# Tuning a minibinder against a winged helix-turn-helix protein

The target, a winged helix-turn-helix domain-containing protein from Micrococcaceae: MSNILMNRTRSQIVRFLLKNGPSTCGEIGAELQASTSTIRRQLNFLGNAGLVQRASNQFTASPENVQRQTDDFAATFHCPVMQQDGLAPMN

The starting design, an 86-residue minibinder: MLSEEEKLARRLARKLRRAARKYRRLRKAGEISFEQAKQNLYFDFTLAMLEIAEQYGLDQEKVAKAVVKEYNRLLKEMEEEYAAEQ

The binder's helix 2 lies across target helices bearing Arg15, Leu18, Gln67 and Thr70. Its helix 3 runs past the target's Phe73 and Phe77 and along the loop from Cys79 to Gln84. All structures and outcomes here are computed, with no experimental test behind them.

## 1. A53M

When you put A53M into helix 2, predicted affinity for the target rises sharply. Ala53 only grazes the target's Leu5, Ser11 and Phe73, whereas methionine packs against Leu5, Met6 and Phe73. The binder's Leu50 gives up its own contact with Leu5, but the long, flexible side chain seems to fill hydrophobic space that a methyl group leaves open. This candidate becomes the best design so far.

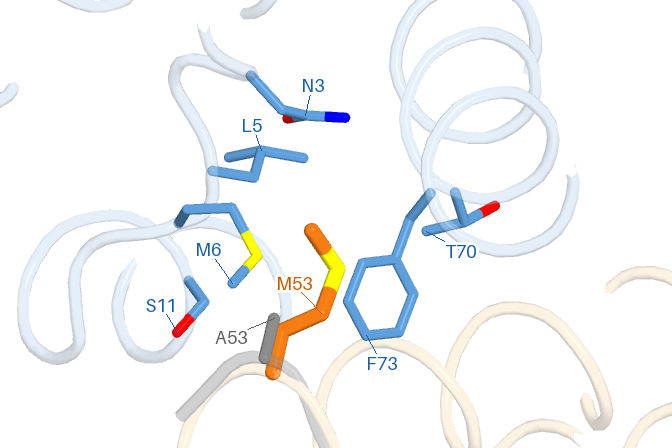
A53M, with the old side chain in gray, the new one in orange and target residues, including Leu5, Met6 and Phe73, in blue. In every panel, a dashed line is a polar contact in that particular model; some don't hold up in repeat predictions, and the text doesn't count them.

## 2. E54D

Given E54D, in helix 2, the candidate is expected to bind about as well as the best design so far. Glu54 packs on the target's Ser11 and Gln12 and forms a salt bridge with Arg15. The shorter aspartate pairs with Arg8 instead and hydrogen-bonds to Gln12, while the binder's Tyr56 gains a hydrogen bond to the Arg8 backbone. One arginine partner apparently serves as well as the other. Glu54 stays.

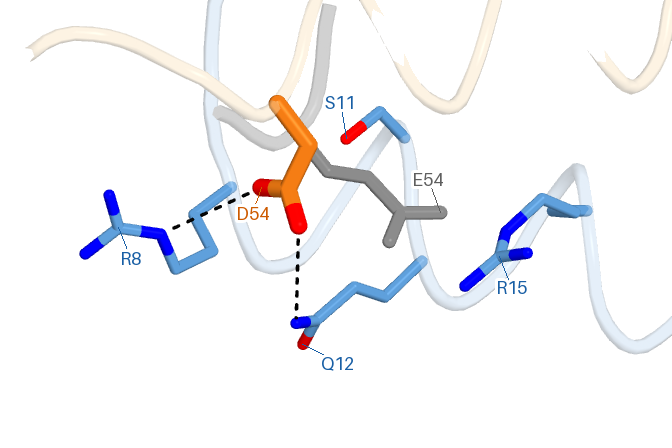
E54D with target residues Arg8, Ser11, Gln12 and Arg15.

## 3. F45V and A64V

Against the best design so far, F45V in helix 2 together with A64V in helix 3 likely wins on binding. Position 45 loses most of its contact with the target's Val81, which the binder's Tyr42 now picks up. Ala64 touches only Phe77 on the target, while valine reaches Phe73, Ala74, Phe77 and Cys79. Fuller packing in this hydrophobic patch is a plausible explanation, though neither substitution is tested alone. Both are carried forward.

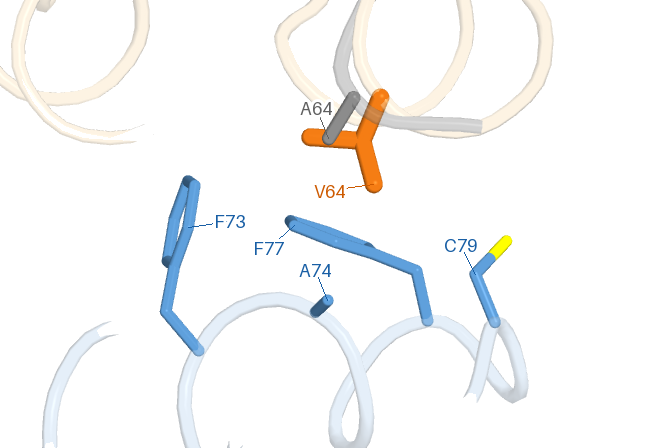
A64V with target residues Phe73, Ala74, Phe77 and Cys79.

## 4. L50K

In the L50K candidate, the binder's predicted hold on the target is much weaker. From helix 2, Leu50 nestles among the target's Ser11, Val14, Arg15, Val66 and Thr70. With lysine, no reliable binding arrangement emerges, so there are no new contacts to read. Burying a positive charge in a largely nonpolar pocket beside an arginine is probably too costly. Leu50 is retained.

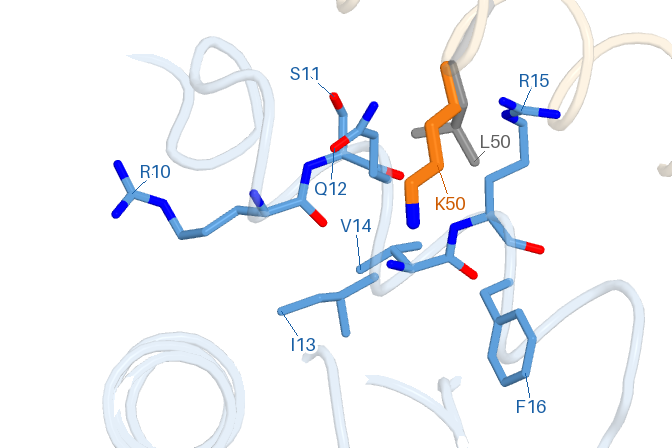
L50K laid onto the earlier design's pose, with target residues including Ser11, Val14 and Arg15.

## 5. Y56F

The Y56F candidate's affinity is estimated to be close to that of the best design so far. Tyr56, in the loop after helix 2, packs on the target's Met6 and Asn7 and hydrogen-bonds to their backbone. Phenylalanine loses those bonds but keeps the packing and extends it to Arg8, suggesting that the hydroxyl adds little overall. The substitution is not adopted.

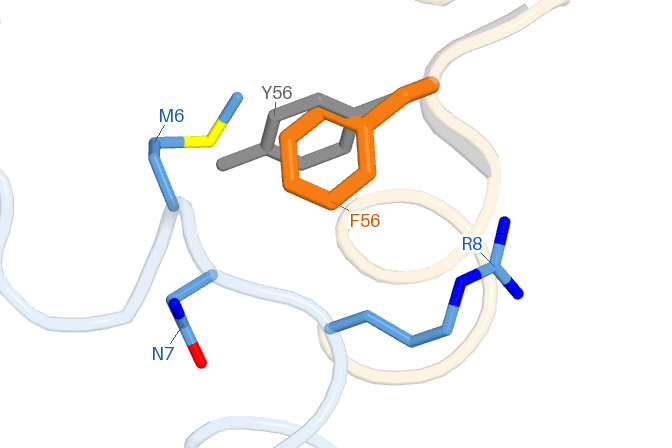
Y56F with target residues Met6, Asn7 and Arg8.

## 6. E51Q

Put E51Q into helix 2, and predicted affinity holds about level. Glu51 rests against the target's Arg15 without forming a salt bridge, and glutamine does the same. The contact seems to depend little on charge. Glu51 remains.

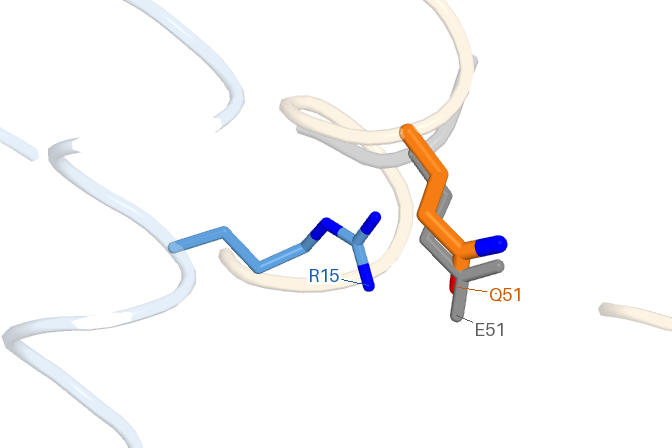
E51Q with target residue Arg15.

## 7. L50V

Given L50V, the candidate is expected to fall short of the best design so far. Valine still meets the target's Ser11 and Arg15 but loses leucine's contacts with Val14, Val66 and Thr70. The binder's Thr46 moves its packing from Thr70 to Val66, and small gains elsewhere fail to compensate. Taken with the lysine result, this suggests the pocket needs both hydrophobicity and reach. Leucine stays.

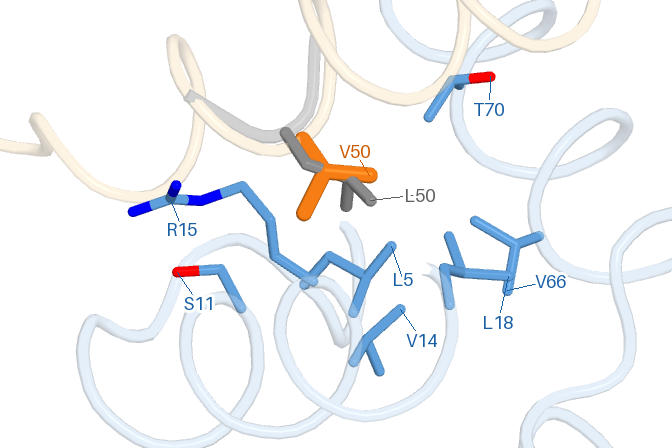
L50V with target residues including Ser11, Val14, Arg15, Val66 and Thr70.

## 8. Y42V and E61I

Against the best design so far, Y42V in helix 2 with E61I in helix 3 likely loses on binding by a wide margin. Tyr42 packs on the target's Gln67, Asp71, Val81, Gln83 and Gln84 and hydrogen-bonds to Asp71; valine reaches only Thr70. Ile61 fails to keep glutamate's contact with the target's Phe77, and the binder shifts. Losing the well-connected ring looks the likelier cause, but this pair cannot settle that. Neither is kept.

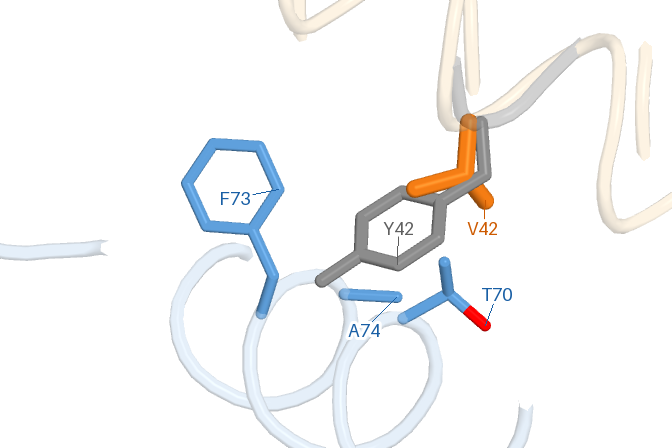
Y42V, with the old binder laid onto the new pose, near target residues Thr70, Phe73 and Ala74.

## 9. F43Y and Y56F

With F43Y in helix 2 and Y56F in the following loop, the binder's modelled hold is essentially unchanged. Tyr43 keeps phenylalanine's packing on the target's Leu18, adds Pro63 and hydrogen-bonds to the Leu18 backbone. Phe56 again packs on Met6 and Asn7 without the backbone bonds. Since Y56F alone is neutral, the new hydroxyl seems to gain little, perhaps only repaying the cost of shedding water. The pair is set aside.

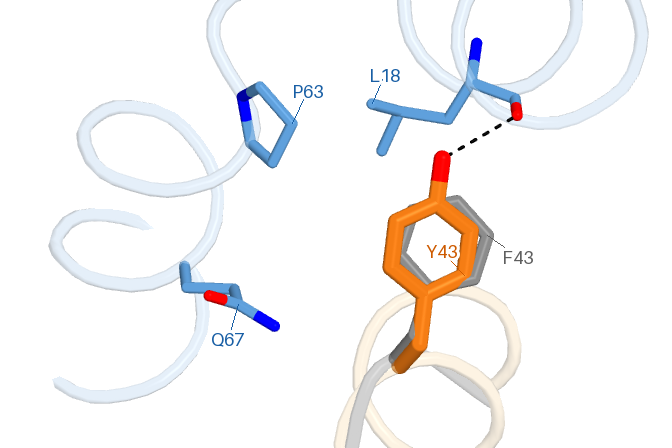
F43Y with target residues Leu18, Pro63 and Gln67.

## 10. Y42F

The Y42F candidate's affinity is estimated to be lower than that of the best design so far. Phenylalanine keeps the target's Gln67 and Val81 and touches Leu87, but loses the Asp71 hydrogen bond and the packing on Asp71, Gln83 and Gln84. The binder's Lys38 and Leu75 also let go of Gln84. Only a hydroxyl is removed, so that group probably helps seat the ring between the target's helix and loop. Tyr42 is retained.

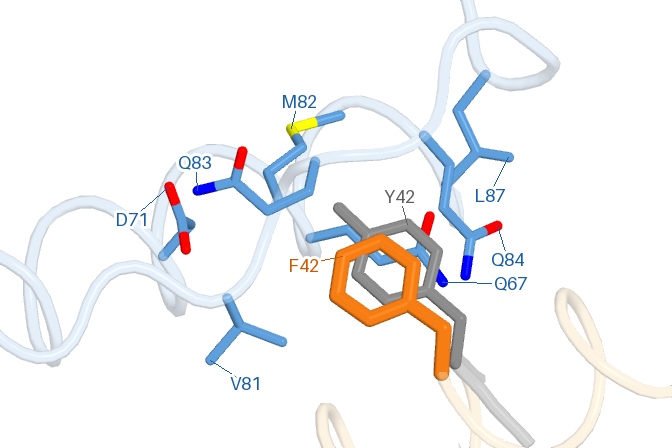
Y42F with target residues including Gln67, Asp71, Val81, Gln84 and Leu87.

## 11. K38D

When K38D goes into helix 2, predicted affinity falls steeply. Lys38 packs against the target's Gln84. Aspartate hydrogen-bonds to Gln67 and touches Met82, but with the binder docked differently. A short acid may be unwelcome near the target's Asp85, although the contacts alone do not explain so large a loss. Lys38 stays.

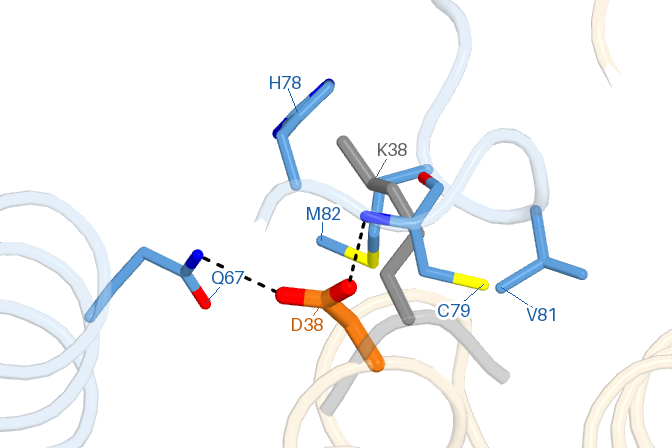
K38D, with the old binder laid onto the new pose, near target residues including Gln67, Val81 and Met82.

## 12. Y42L and M49Q

Given Y42L and M49Q, both in helix 2, the candidate is expected to bind far less well than the best design so far. Of tyrosine's target partners, Leu42 keeps only Gln67. Met49 packs on the target's Thr70 and Phe73, while the more polar glutamine keeps only Thr70. Either loss could matter, and their shares cannot be separated. Both substitutions are dropped.

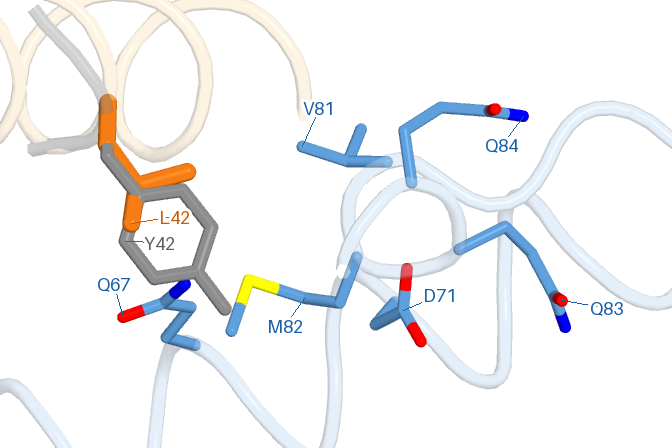
Y42L with target residues including Gln67, Asp71, Val81 and Gln84.

## 13. V68I

Against the best design so far, V68I in helix 3 likely ties on binding. Valine packs on the target's Cys79 and Val81, and isoleucine on Cys79 alone. The position seems to tolerate either branched hydrophobe, with no reward for the extra carbon. Val68 remains.

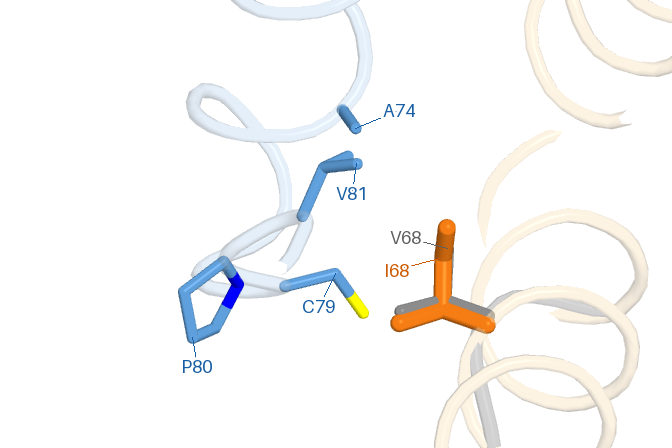
V68I with target residues Ala74, Cys79, Pro80 and Val81.

## 14. Y42R and E54T

In the candidate carrying Y42R and E54T in helix 2, the computed hold on the target is much weaker. Arg42 forms a salt bridge with the target's Asp71 and packs on Gln67 and Val81, but misses Gln83 and Gln84. Thr54 has only glancing contacts and loses the Arg15 salt bridge, which the binder's Glu51 takes over. The binder's Lys15 also comes close to that like-charged arginine, and its Thr46 loses Gln67. The new ion pairs apparently cannot offset all this, though neither substitution can be singled out. Neither is adopted.

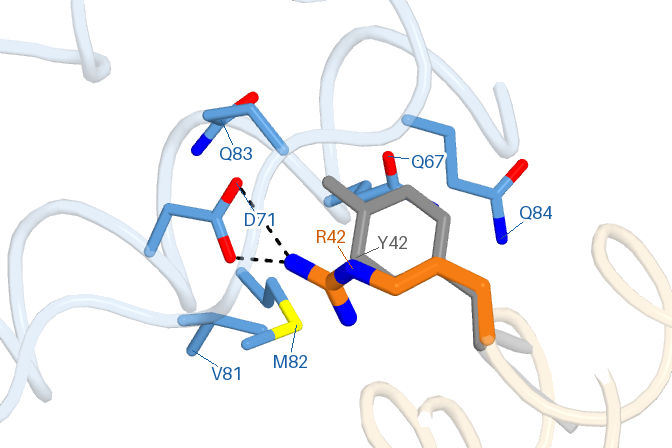
Y42R with target residues including Gln67, Asp71, Val81 and Gln84.

## 15. Y42V

With Y42V alone, affinity is estimated to be far below that of the best design so far. Valine gives up all of tyrosine's contacts and merely brushes the target's Thr70. The binder shifts, its Lys38 leaving Gln84 and its Thr46 leaving Gln67. This substitution is therefore enough to produce a loss like that of candidate 8, without help from E61I. Tyr42 stays, apparently as an anchor for its neighbours.

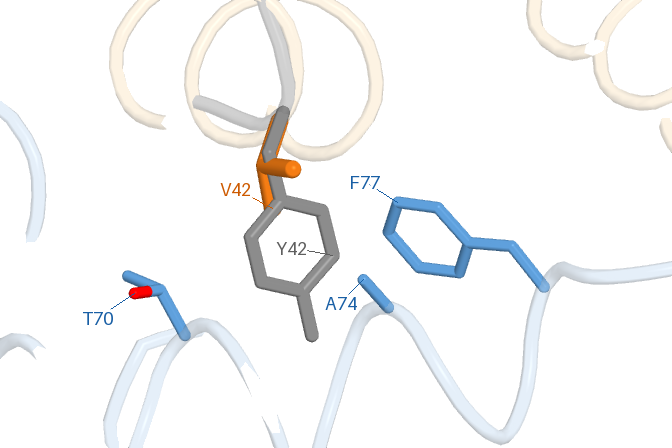
Y42V, with the old binder laid onto the new pose, near target residues Thr70, Ala74 and Phe77.

## 16. Y56P

Put Y56P into the loop after helix 2, and predicted affinity rises. Proline gives up tyrosine's packing and hydrogen bonds with the target's Met6 and Asn7 and only skims Arg8, so the contacts do not explain the gain. Its ring may stiffen the binder's loop in a useful shape, which neither tyrosine nor phenylalanine would do. This candidate becomes the best design so far.

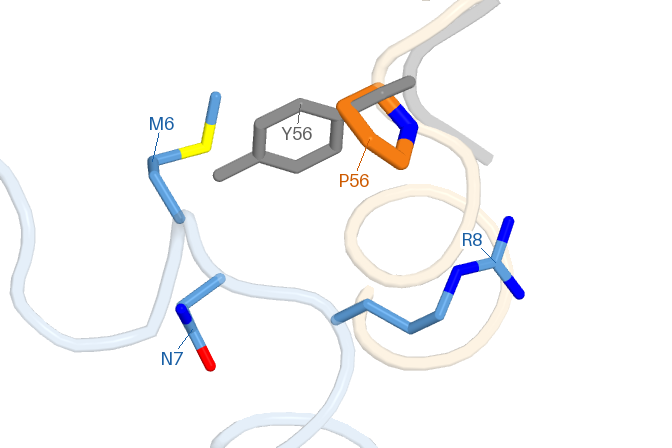
Y56P with target residues Met6, Asn7 and Arg8.

## 17. L26M and Q36Y

Given L26M in helix 1 and Q36Y in helix 2, the candidate is expected to roughly equal the best design so far. Met26 reaches the target's Met90, where leucine makes no lasting contact. Tyr36 keeps glutamine's packing on Met90 and adds Ala88. These target residues lie near the chain's end, where mobility may make extra packing worth little. The pair is not kept.

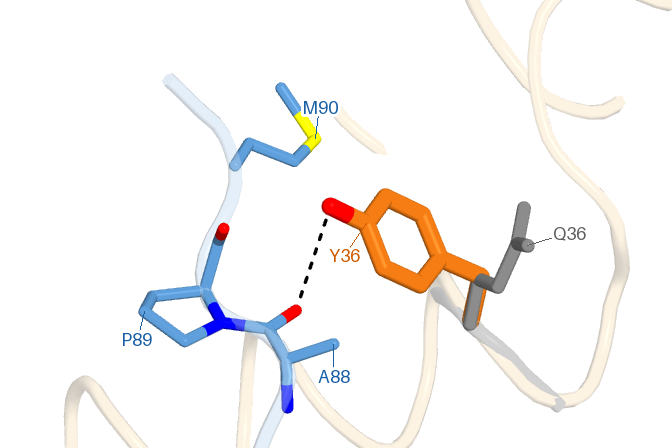
Q36Y with target residues Ala88, Pro89 and Met90.

## 18. I32L

Against the best design so far, I32L likely makes little difference to binding. Ile32, in the loop before helix 2, lightly touches the target's Met90 and Asn91, and leucine has no persistent contact. There seems to be little to lose at this edge. Ile32 remains.

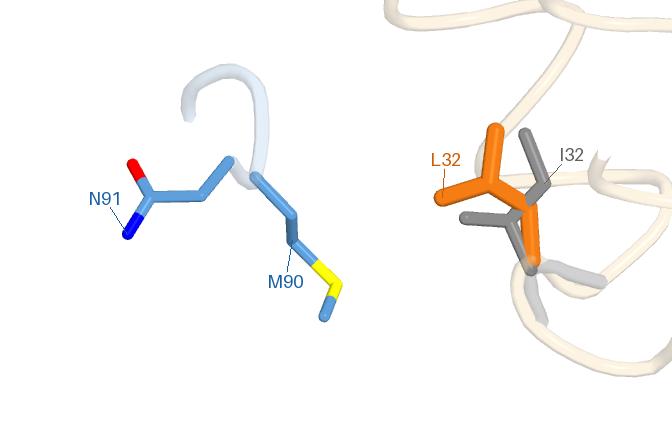
I32L with target residues Met90 and Asn91.

## What this target wants

The best design overall is candidate 16, which combines F45V, A53M, Y56P and A64V. It is predicted to bind far better than the starting design, with a confidently modelled interface.

Its sequence is: MLSEEEKLARRLARKLRRAARKYRRLRKAGEISFEQAKQNLYFDVTLAMLEIMEQPGLDQEKVVKAVVKEYNRLLKEMEEEYAAEQ

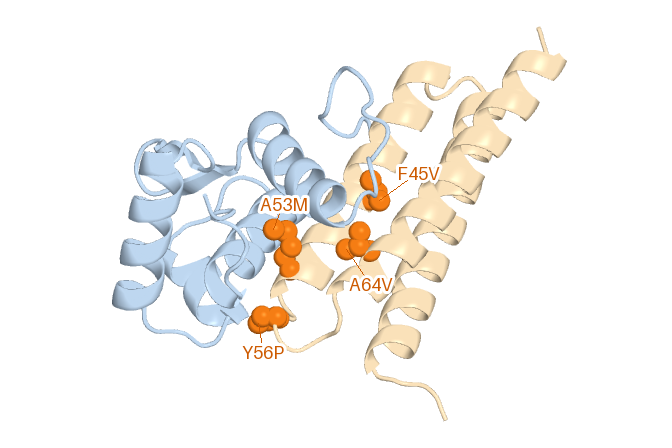
The final complex, with the target in pale blue, the binder in pale orange and side chains that differ from the start as orange spheres.

The predictions favor an interface built on binder helix 2. Position 42 wants tyrosine, its ring between the target's Gln67 and the Val81 loop and its hydroxyl bonded to Asp71. Position 50 wants a hydrophobe with leucine's reach toward the target's Val14, Val66 and Thr70, and position 53 a long nonpolar side chain against Leu5, Met6 and Phe73. On helix 3, valine at 64 suits the target's Phe73 and Phe77 patch, though its support comes only in combination with Val45. Proline is favored in the loop at 56.

Conservative substitutions at binder positions 43, 51, 54 and 68 appear tolerated, and extra packing near the target's Met90 brings no predicted gain. The predictions argue against replacing Tyr42, shortening or charging Leu50, and putting aspartate in place of Lys38.